Researcher: The target is an IrrE N-terminal-like domain-containing protein from Cytophagales, possibly just one domain of it.

Target sequence: MSTNSLSFAFRQRCESIATEQRYLLKKLAFDPLPAIDLANILGAHLQSTEQIGIDVDALNELMGAQNWSAMLFGANPPMIIYRPDHSLARLESDLMHELAHILLKHPYGRYDPATGKISKNSQHEHEADYLGSCLQIPRRGMQWAAQLGLTIDQTALHFCASTQMVEWRSRMTGIRLL

Starting binder: SEAEKEPIKTIIAIIFLIMKKAFEKGDKEEYDKYEKKAEELKSQLGEEDDDEIEDIFNHPEKYL

Modeller: The structures and binding changes alike are computational predictions, not observations.

Researcher: In the binder's first helix, T10 rests against target F73 and M79, and I15 against target I54. Does T10N+I15W push affinity up or down?

Modeller: Sharply down, in the prediction. The mutant has no reliable pose, so its contacts are unknown. A more polar asparagine or a bulky tryptophan could each be a poor match for this hydrophobic surface.

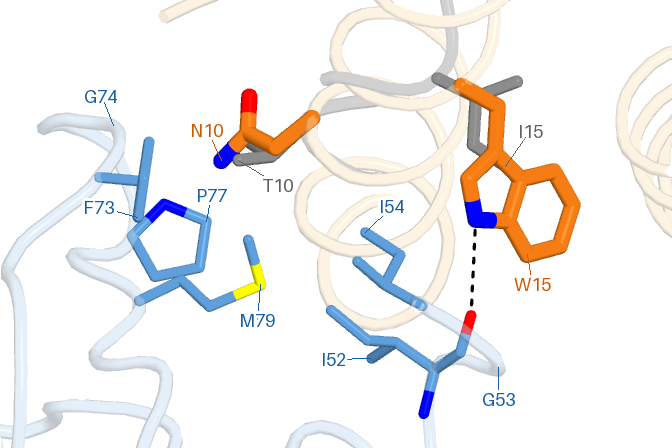
T10N+I15W near target I54, F73 and M79, with old side chains gray, new ones orange and target residues blue. Only one of the repeated predictions is pictured each time, with dashes for its possible hydrogen bonds; only those that persist from model to model count as bonds in the text.

Researcher: Binder E6 touches target P77, and K33, in the second helix, forms a salt bridge with target D55. Does E6R+K33D enhance binding?

Modeller: No, predicted binding is essentially unaltered. R6 still touches P77, while D33 has no stable partner. The salt bridge seems dispensable, unless the arginine offsets its loss.

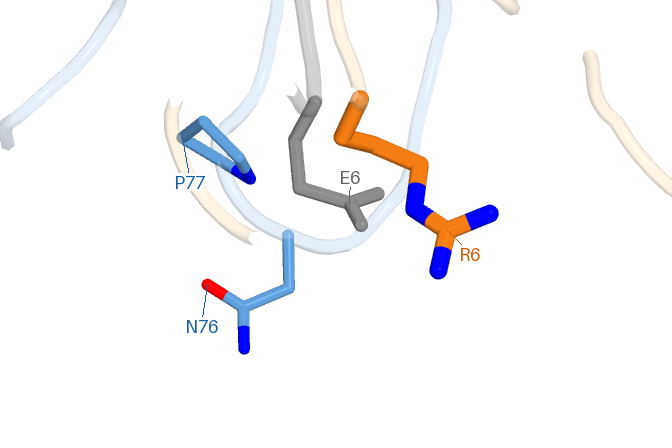
E6R beside target N76 and P77.

Researcher: Binder Y34 lies against target I54 and hydrogen-bonds to the backbone and side chain of target D55. Is Y34F likely to make the binder stickier?

Modeller: No, it is predicted to be less sticky. The ring touches target I54 and A58, but the hydrogen bonds are gone. Since only the hydroxyl is removed, those bonds probably matter.

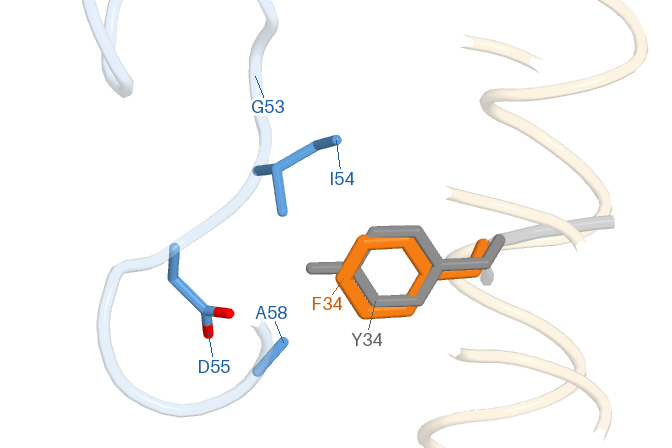
Y34F with target G53, I54, D55 and A58.

Researcher: Binder I14 contacts target I54 and F73, and K37 hydrogen-bonds to the backbone of target G53. How does I14L+K37R fare against the incumbent, still the starting design?

Modeller: It fares better in the model and becomes the incumbent. L14 keeps the same partners, and R37 bonds to the backbone of target I52 instead. Leucine may fit more comfortably, or arginine's longer reach may help; I can't separate them.

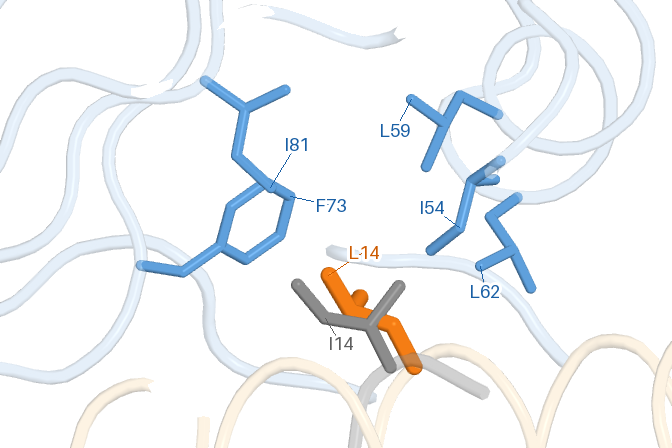
I14L among target I54, L59, L62, F73 and I81.

Researcher: Binder L14 sits against target I54 and F73, while the terminal L64 only grazes the region around target F73 and Y111. Which way does L14P+L64F move affinity?

Modeller: Down, by prediction. P14 retains both contacts and F64 reaches target L62, Y111 and I118, but binder I18 loses target I54. Proline lacks a backbone amide hydrogen and may distort the helix.

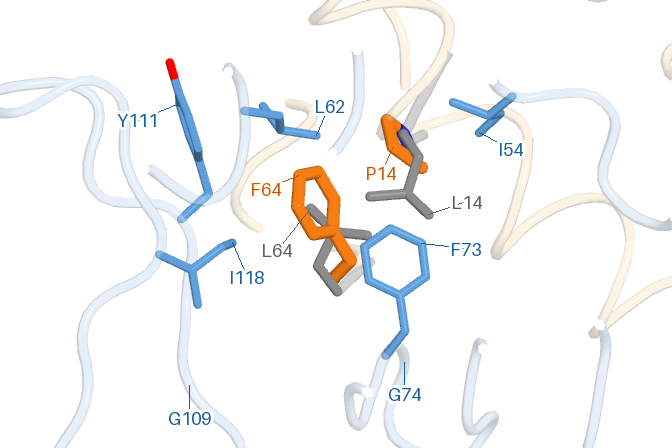
L14P+L64F with target I54, L62, F73, Y111 and I118.

Researcher: Binder I18 touches target I54 and A58, a helical turn from L14 with its I54 and F73 contacts. Does L14Y+I18M improve binding?

Modeller: No, it greatly reduces predicted binding. Y14 meets target L62, F73 and I118 and bonds to the F73 backbone, while M18 touches I54 and L62. Binder E6, P7 and L17 lose contacts, suggesting that the new side chains displace the helix.

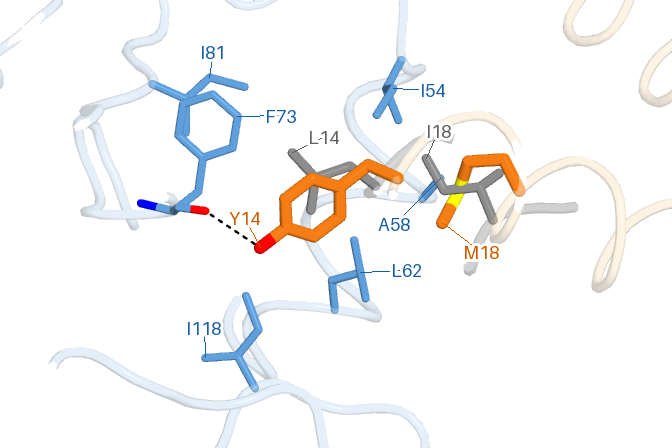
L14Y+I18M with target I54, A58, L62, F73 and I118.

Researcher: Binder I11 contacts target I52 and M79. K21 lies along target E61 and L62 and bonds to the backbone of target G116. Would I11V+K21S be stickier?

Modeller: No, the prediction is about unchanged, so the incumbent stays. V11 keeps both partners, while S21 merely brushes target E61. Valine appears adequate, and the lysine may contribute little overall.

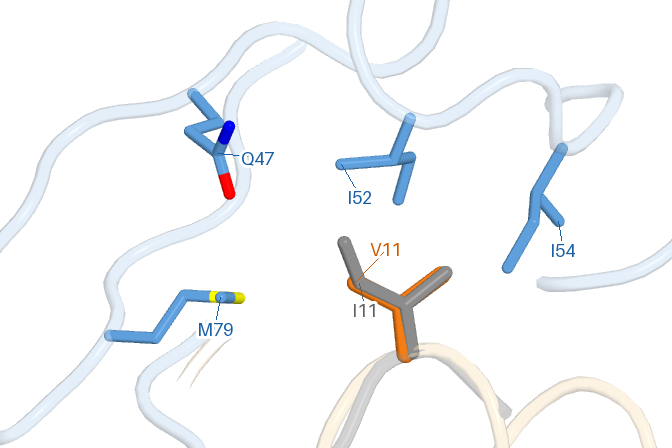
I11V with target Q47, I52, I54 and M79.

Researcher: Binder P7, early in the first helix, touches target H45 and M79. How does P7I compare with the incumbent?

Modeller: It is predicted to fare better and is carried forward. I7 contacts target H45, P77 and M79, and binder T10 gains target F73. Isoleucine probably covers this patch more fully, and removing proline may also steady the helix.

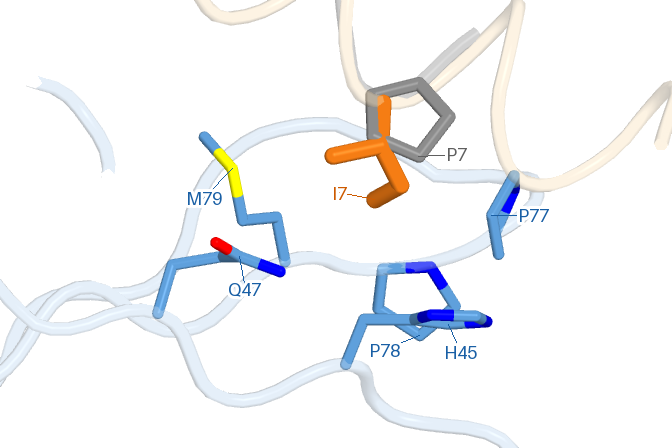
P7I with target H45, Q47, P77, P78 and M79.

Researcher: Binder K21 still contacts target E61, L62 and the G116 backbone, and L64 makes a backbone hydrogen bond with target G74. Does K21L+L64I send affinity up or down?

Modeller: Up, in the model, making this the incumbent. L21 gives up the hydrogen bond but nestles against target E61, L62 and G116. I64 keeps its bond and adds target I118, while binder K20 gains a hydrogen bond to target Y111. Extra hydrophobic contact from either substitution could explain it.

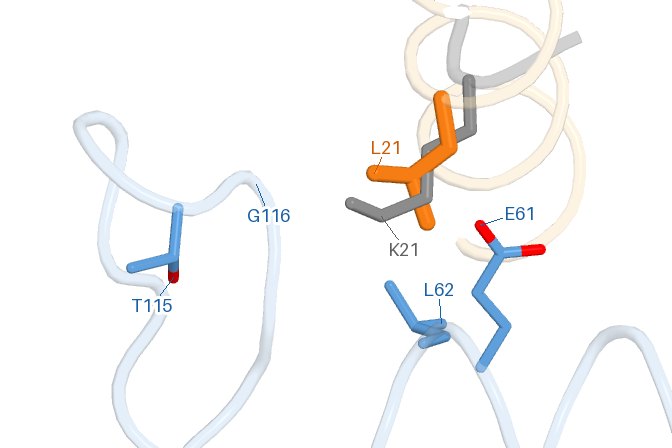
K21L with target E61, L62, T115 and G116.

Researcher: Binder K33 pairs with target D55, and Y34 bonds to D55 while touching target I54 and A58. Does K33Y+Y34A enhance binding?

Modeller: No, computed binding falls. Y33 touches D55 and bonds to the backbone of target G53, but A34 has no lasting contact. Given Y34F, I suspect that losing the original tyrosine is costly and that its neighbour cannot stand in.

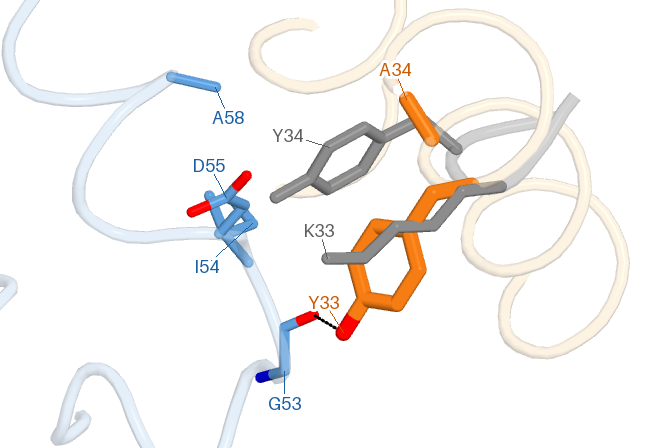
K33Y+Y34A with target G53, I54, D55 and A58.

Researcher: Binder I11 rests on target I52 and M79, and L21 on target E61, L62 and G116. Is I11L+L21S likely to be stickier?

Modeller: No, it is expected to be less sticky. L11 keeps its partners, but S21 hardly reaches E61. Serine seemed tolerable in place of lysine, so it may be leucine's packing that is missed here, though I11L could also contribute.

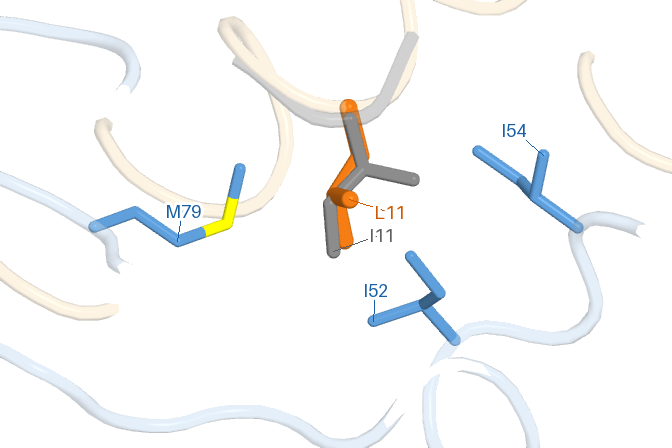
I11L with target I52, I54 and M79.

Researcher: Binder L14 now rests on target F73, and K20 hydrogen-bonds to target Y111. How does L14S+K20Y fare?

Modeller: Far worse than the incumbent, by prediction. S14 only skims target I54, L62 and F73, Y20 finds no steady partner, and binder I64 loses target G74 and I118. A small polar residue probably leaves the hydrophobic centre underfilled, although K20Y may share the cost.

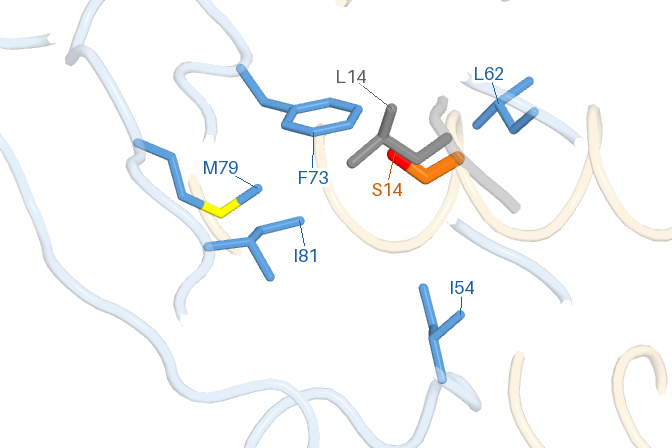
L14S with target I54, L62, F73, M79 and I81.

Researcher: Binder I18 contacts target I54 and A58. What is your opinion of I18L: affinity up or down?

Modeller: Steeply down, in the prediction. L18 touches the same residues, so its own contacts don't explain the drop. Binder L21 loses target E61 and L62, and K20 loses target Y111, hinting that the different branching shifts the neighbouring helical turn.

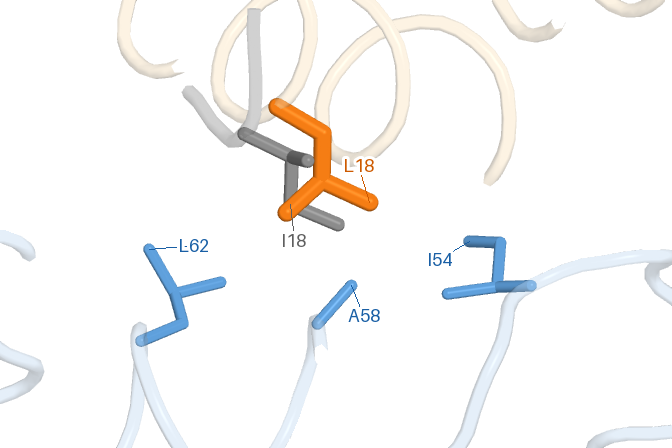
I18L with target I54, A58 and L62.

Researcher: Binder E30 sits near the like-charged target E61, and K33 bridges to target D55. Does E30L+K33L strengthen binding?

Modeller: No, it weakens modelled binding. L30 makes no steady contact, L33 just grazes D55, and binder K20 loses its bond to target Y111. Since K33D was tolerated alongside E6R, the lost salt bridge is an incomplete explanation; leucines may suit this charged edge poorly.

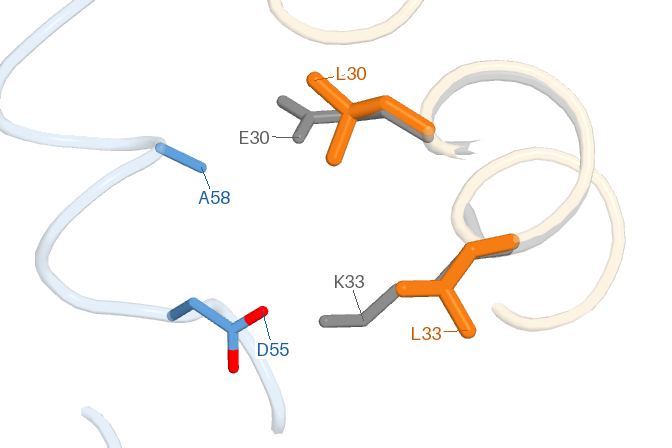
E30L+K33L with target D55 and A58.

Researcher: With binder I18 against target I54 and A58, would I18W make the binder stickier?

Modeller: No, less sticky is the prediction. W18 contacts target A58, E61 and L62 but leaves I54, and binder L17 loses L62. Even this large ring apparently cannot replace isoleucine's particular fit, though it costs less than leucine.

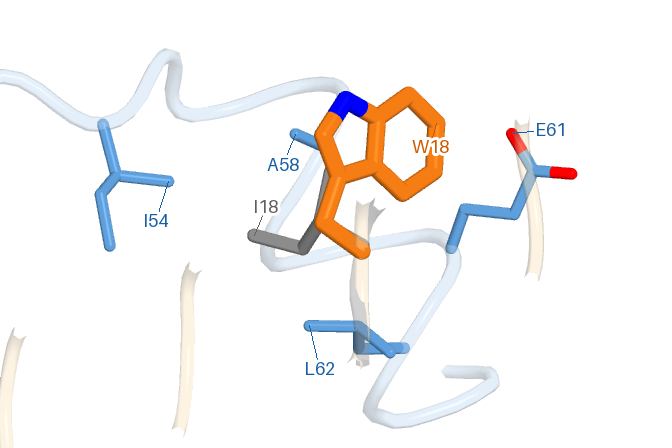
I18W with target I54, A58, E61 and L62.

Researcher: Binder L17 touches target L62 and Y111, next to I18 on target I54 and A58. How does L17A+I18R compare?

Modeller: It fares far worse in the model, and the pose changes. A17 retains only Y111, while R18 bonds to the backbones of target E61, L62 and G116. Those bonds presumably cannot repay the lost hydrophobic packing.

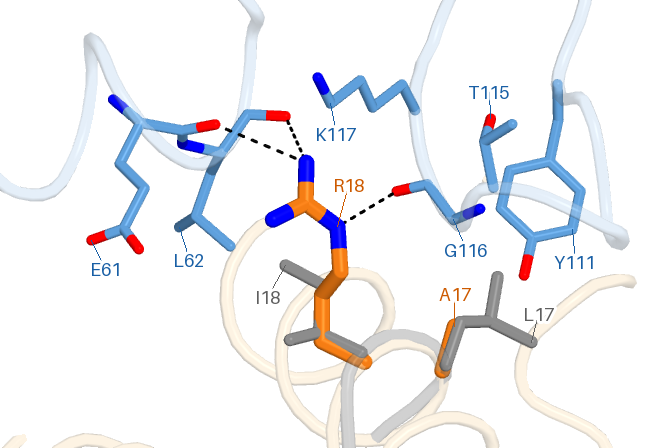
L17A+I18R with target E61, L62, Y111 and G116, the old binder overlaid on the new pose.

Researcher: Starting again from binder L17 on target L62 and Y111, does L17M push affinity up or down?

Modeller: Neither direction, the prediction suggests, so the incumbent stays. M17 keeps both partners and adds target I118. A flexible hydrophobic chain seems acceptable here, with no clear benefit from the extra reach.

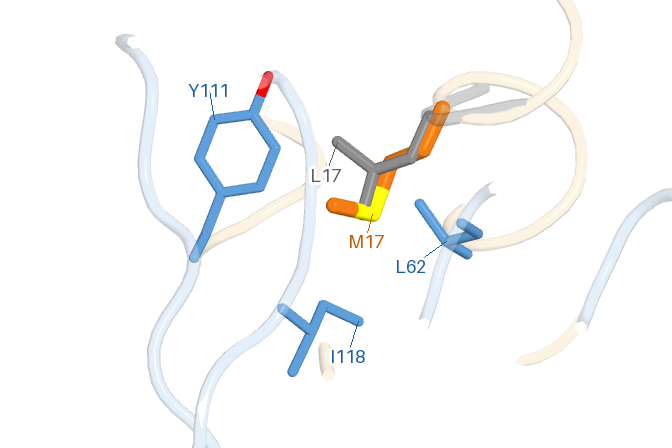
L17M with target L62, Y111 and I118.

Researcher: Binder I7 contacts target H45, Q47, P77 and M79, and R37 bonds to the backbone of target I52. Does I7Y+R37V enhance binding?

Modeller: No, predicted binding is reduced. Y7 bonds to the backbone of target G43 but loses Q47, and V37 scarcely reaches target G53. Valine cannot make arginine's side-chain hydrogen bond, and tyrosine may fit less well; either could be responsible.

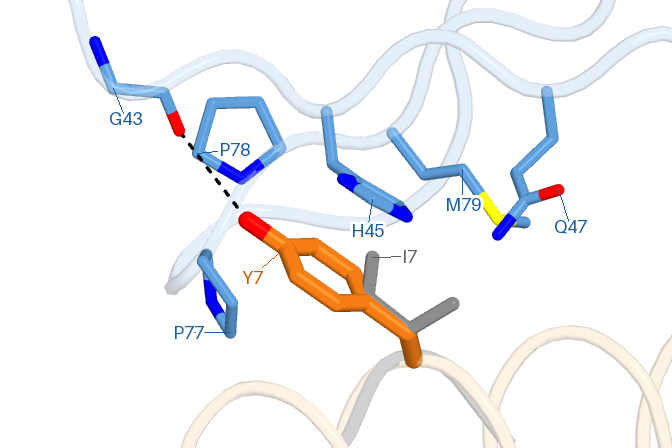
I7Y with target G43, H45, Q47, P77 and M79.

Researcher: Which design is best overall?

Modeller: The one carrying P7I+I14L+K21L+K37R+L64I, predicted to bind far better than the start, with a confidently modelled interface.

Its sequence: SEAEKEIIKTIIALIFLIMKLAFEKGDKEEYDKYEKRAEELKSQLGEEDDDEIEDIFNHPEKYI

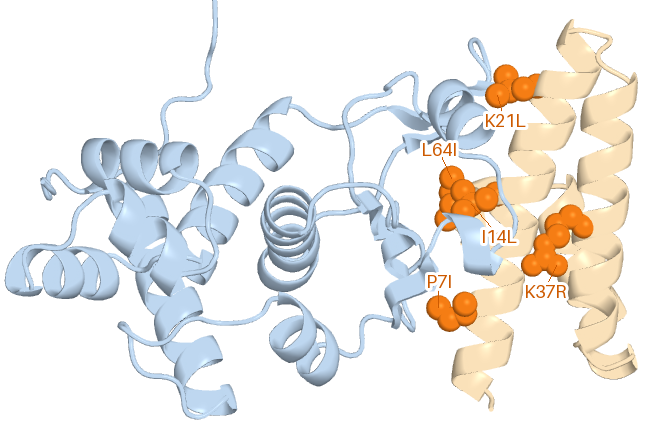
The final complex, with the target pale blue, the binder pale orange and side chains that differ from the start as orange spheres.

Researcher: What does this target want from a binder?

Modeller: The predictions favor a closely fitted hydrophobic stripe along the binder's first helix: I7 by target H45, P77 and M79, isoleucine or valine at 11 by target I52, L14 on target F73, leucine or methionine at 17, and L21 by target L62. Binder I18, against target I54 and A58, looks especially demanding about shape. The terminal I64 adds contact with target G74 and I118.

On the second helix, they favor Y34 with its hydroxyl bonded to target D55, and a long hydrogen-bond donor at 37 reaching the target backbone. They disfavor replacing I18, removing that hydroxyl, and putting proline, serine or tyrosine at 14. Only the preferences at 7, 17, 18 and 34 have support from single substitutions; the rest are inferred from pairs and contacts.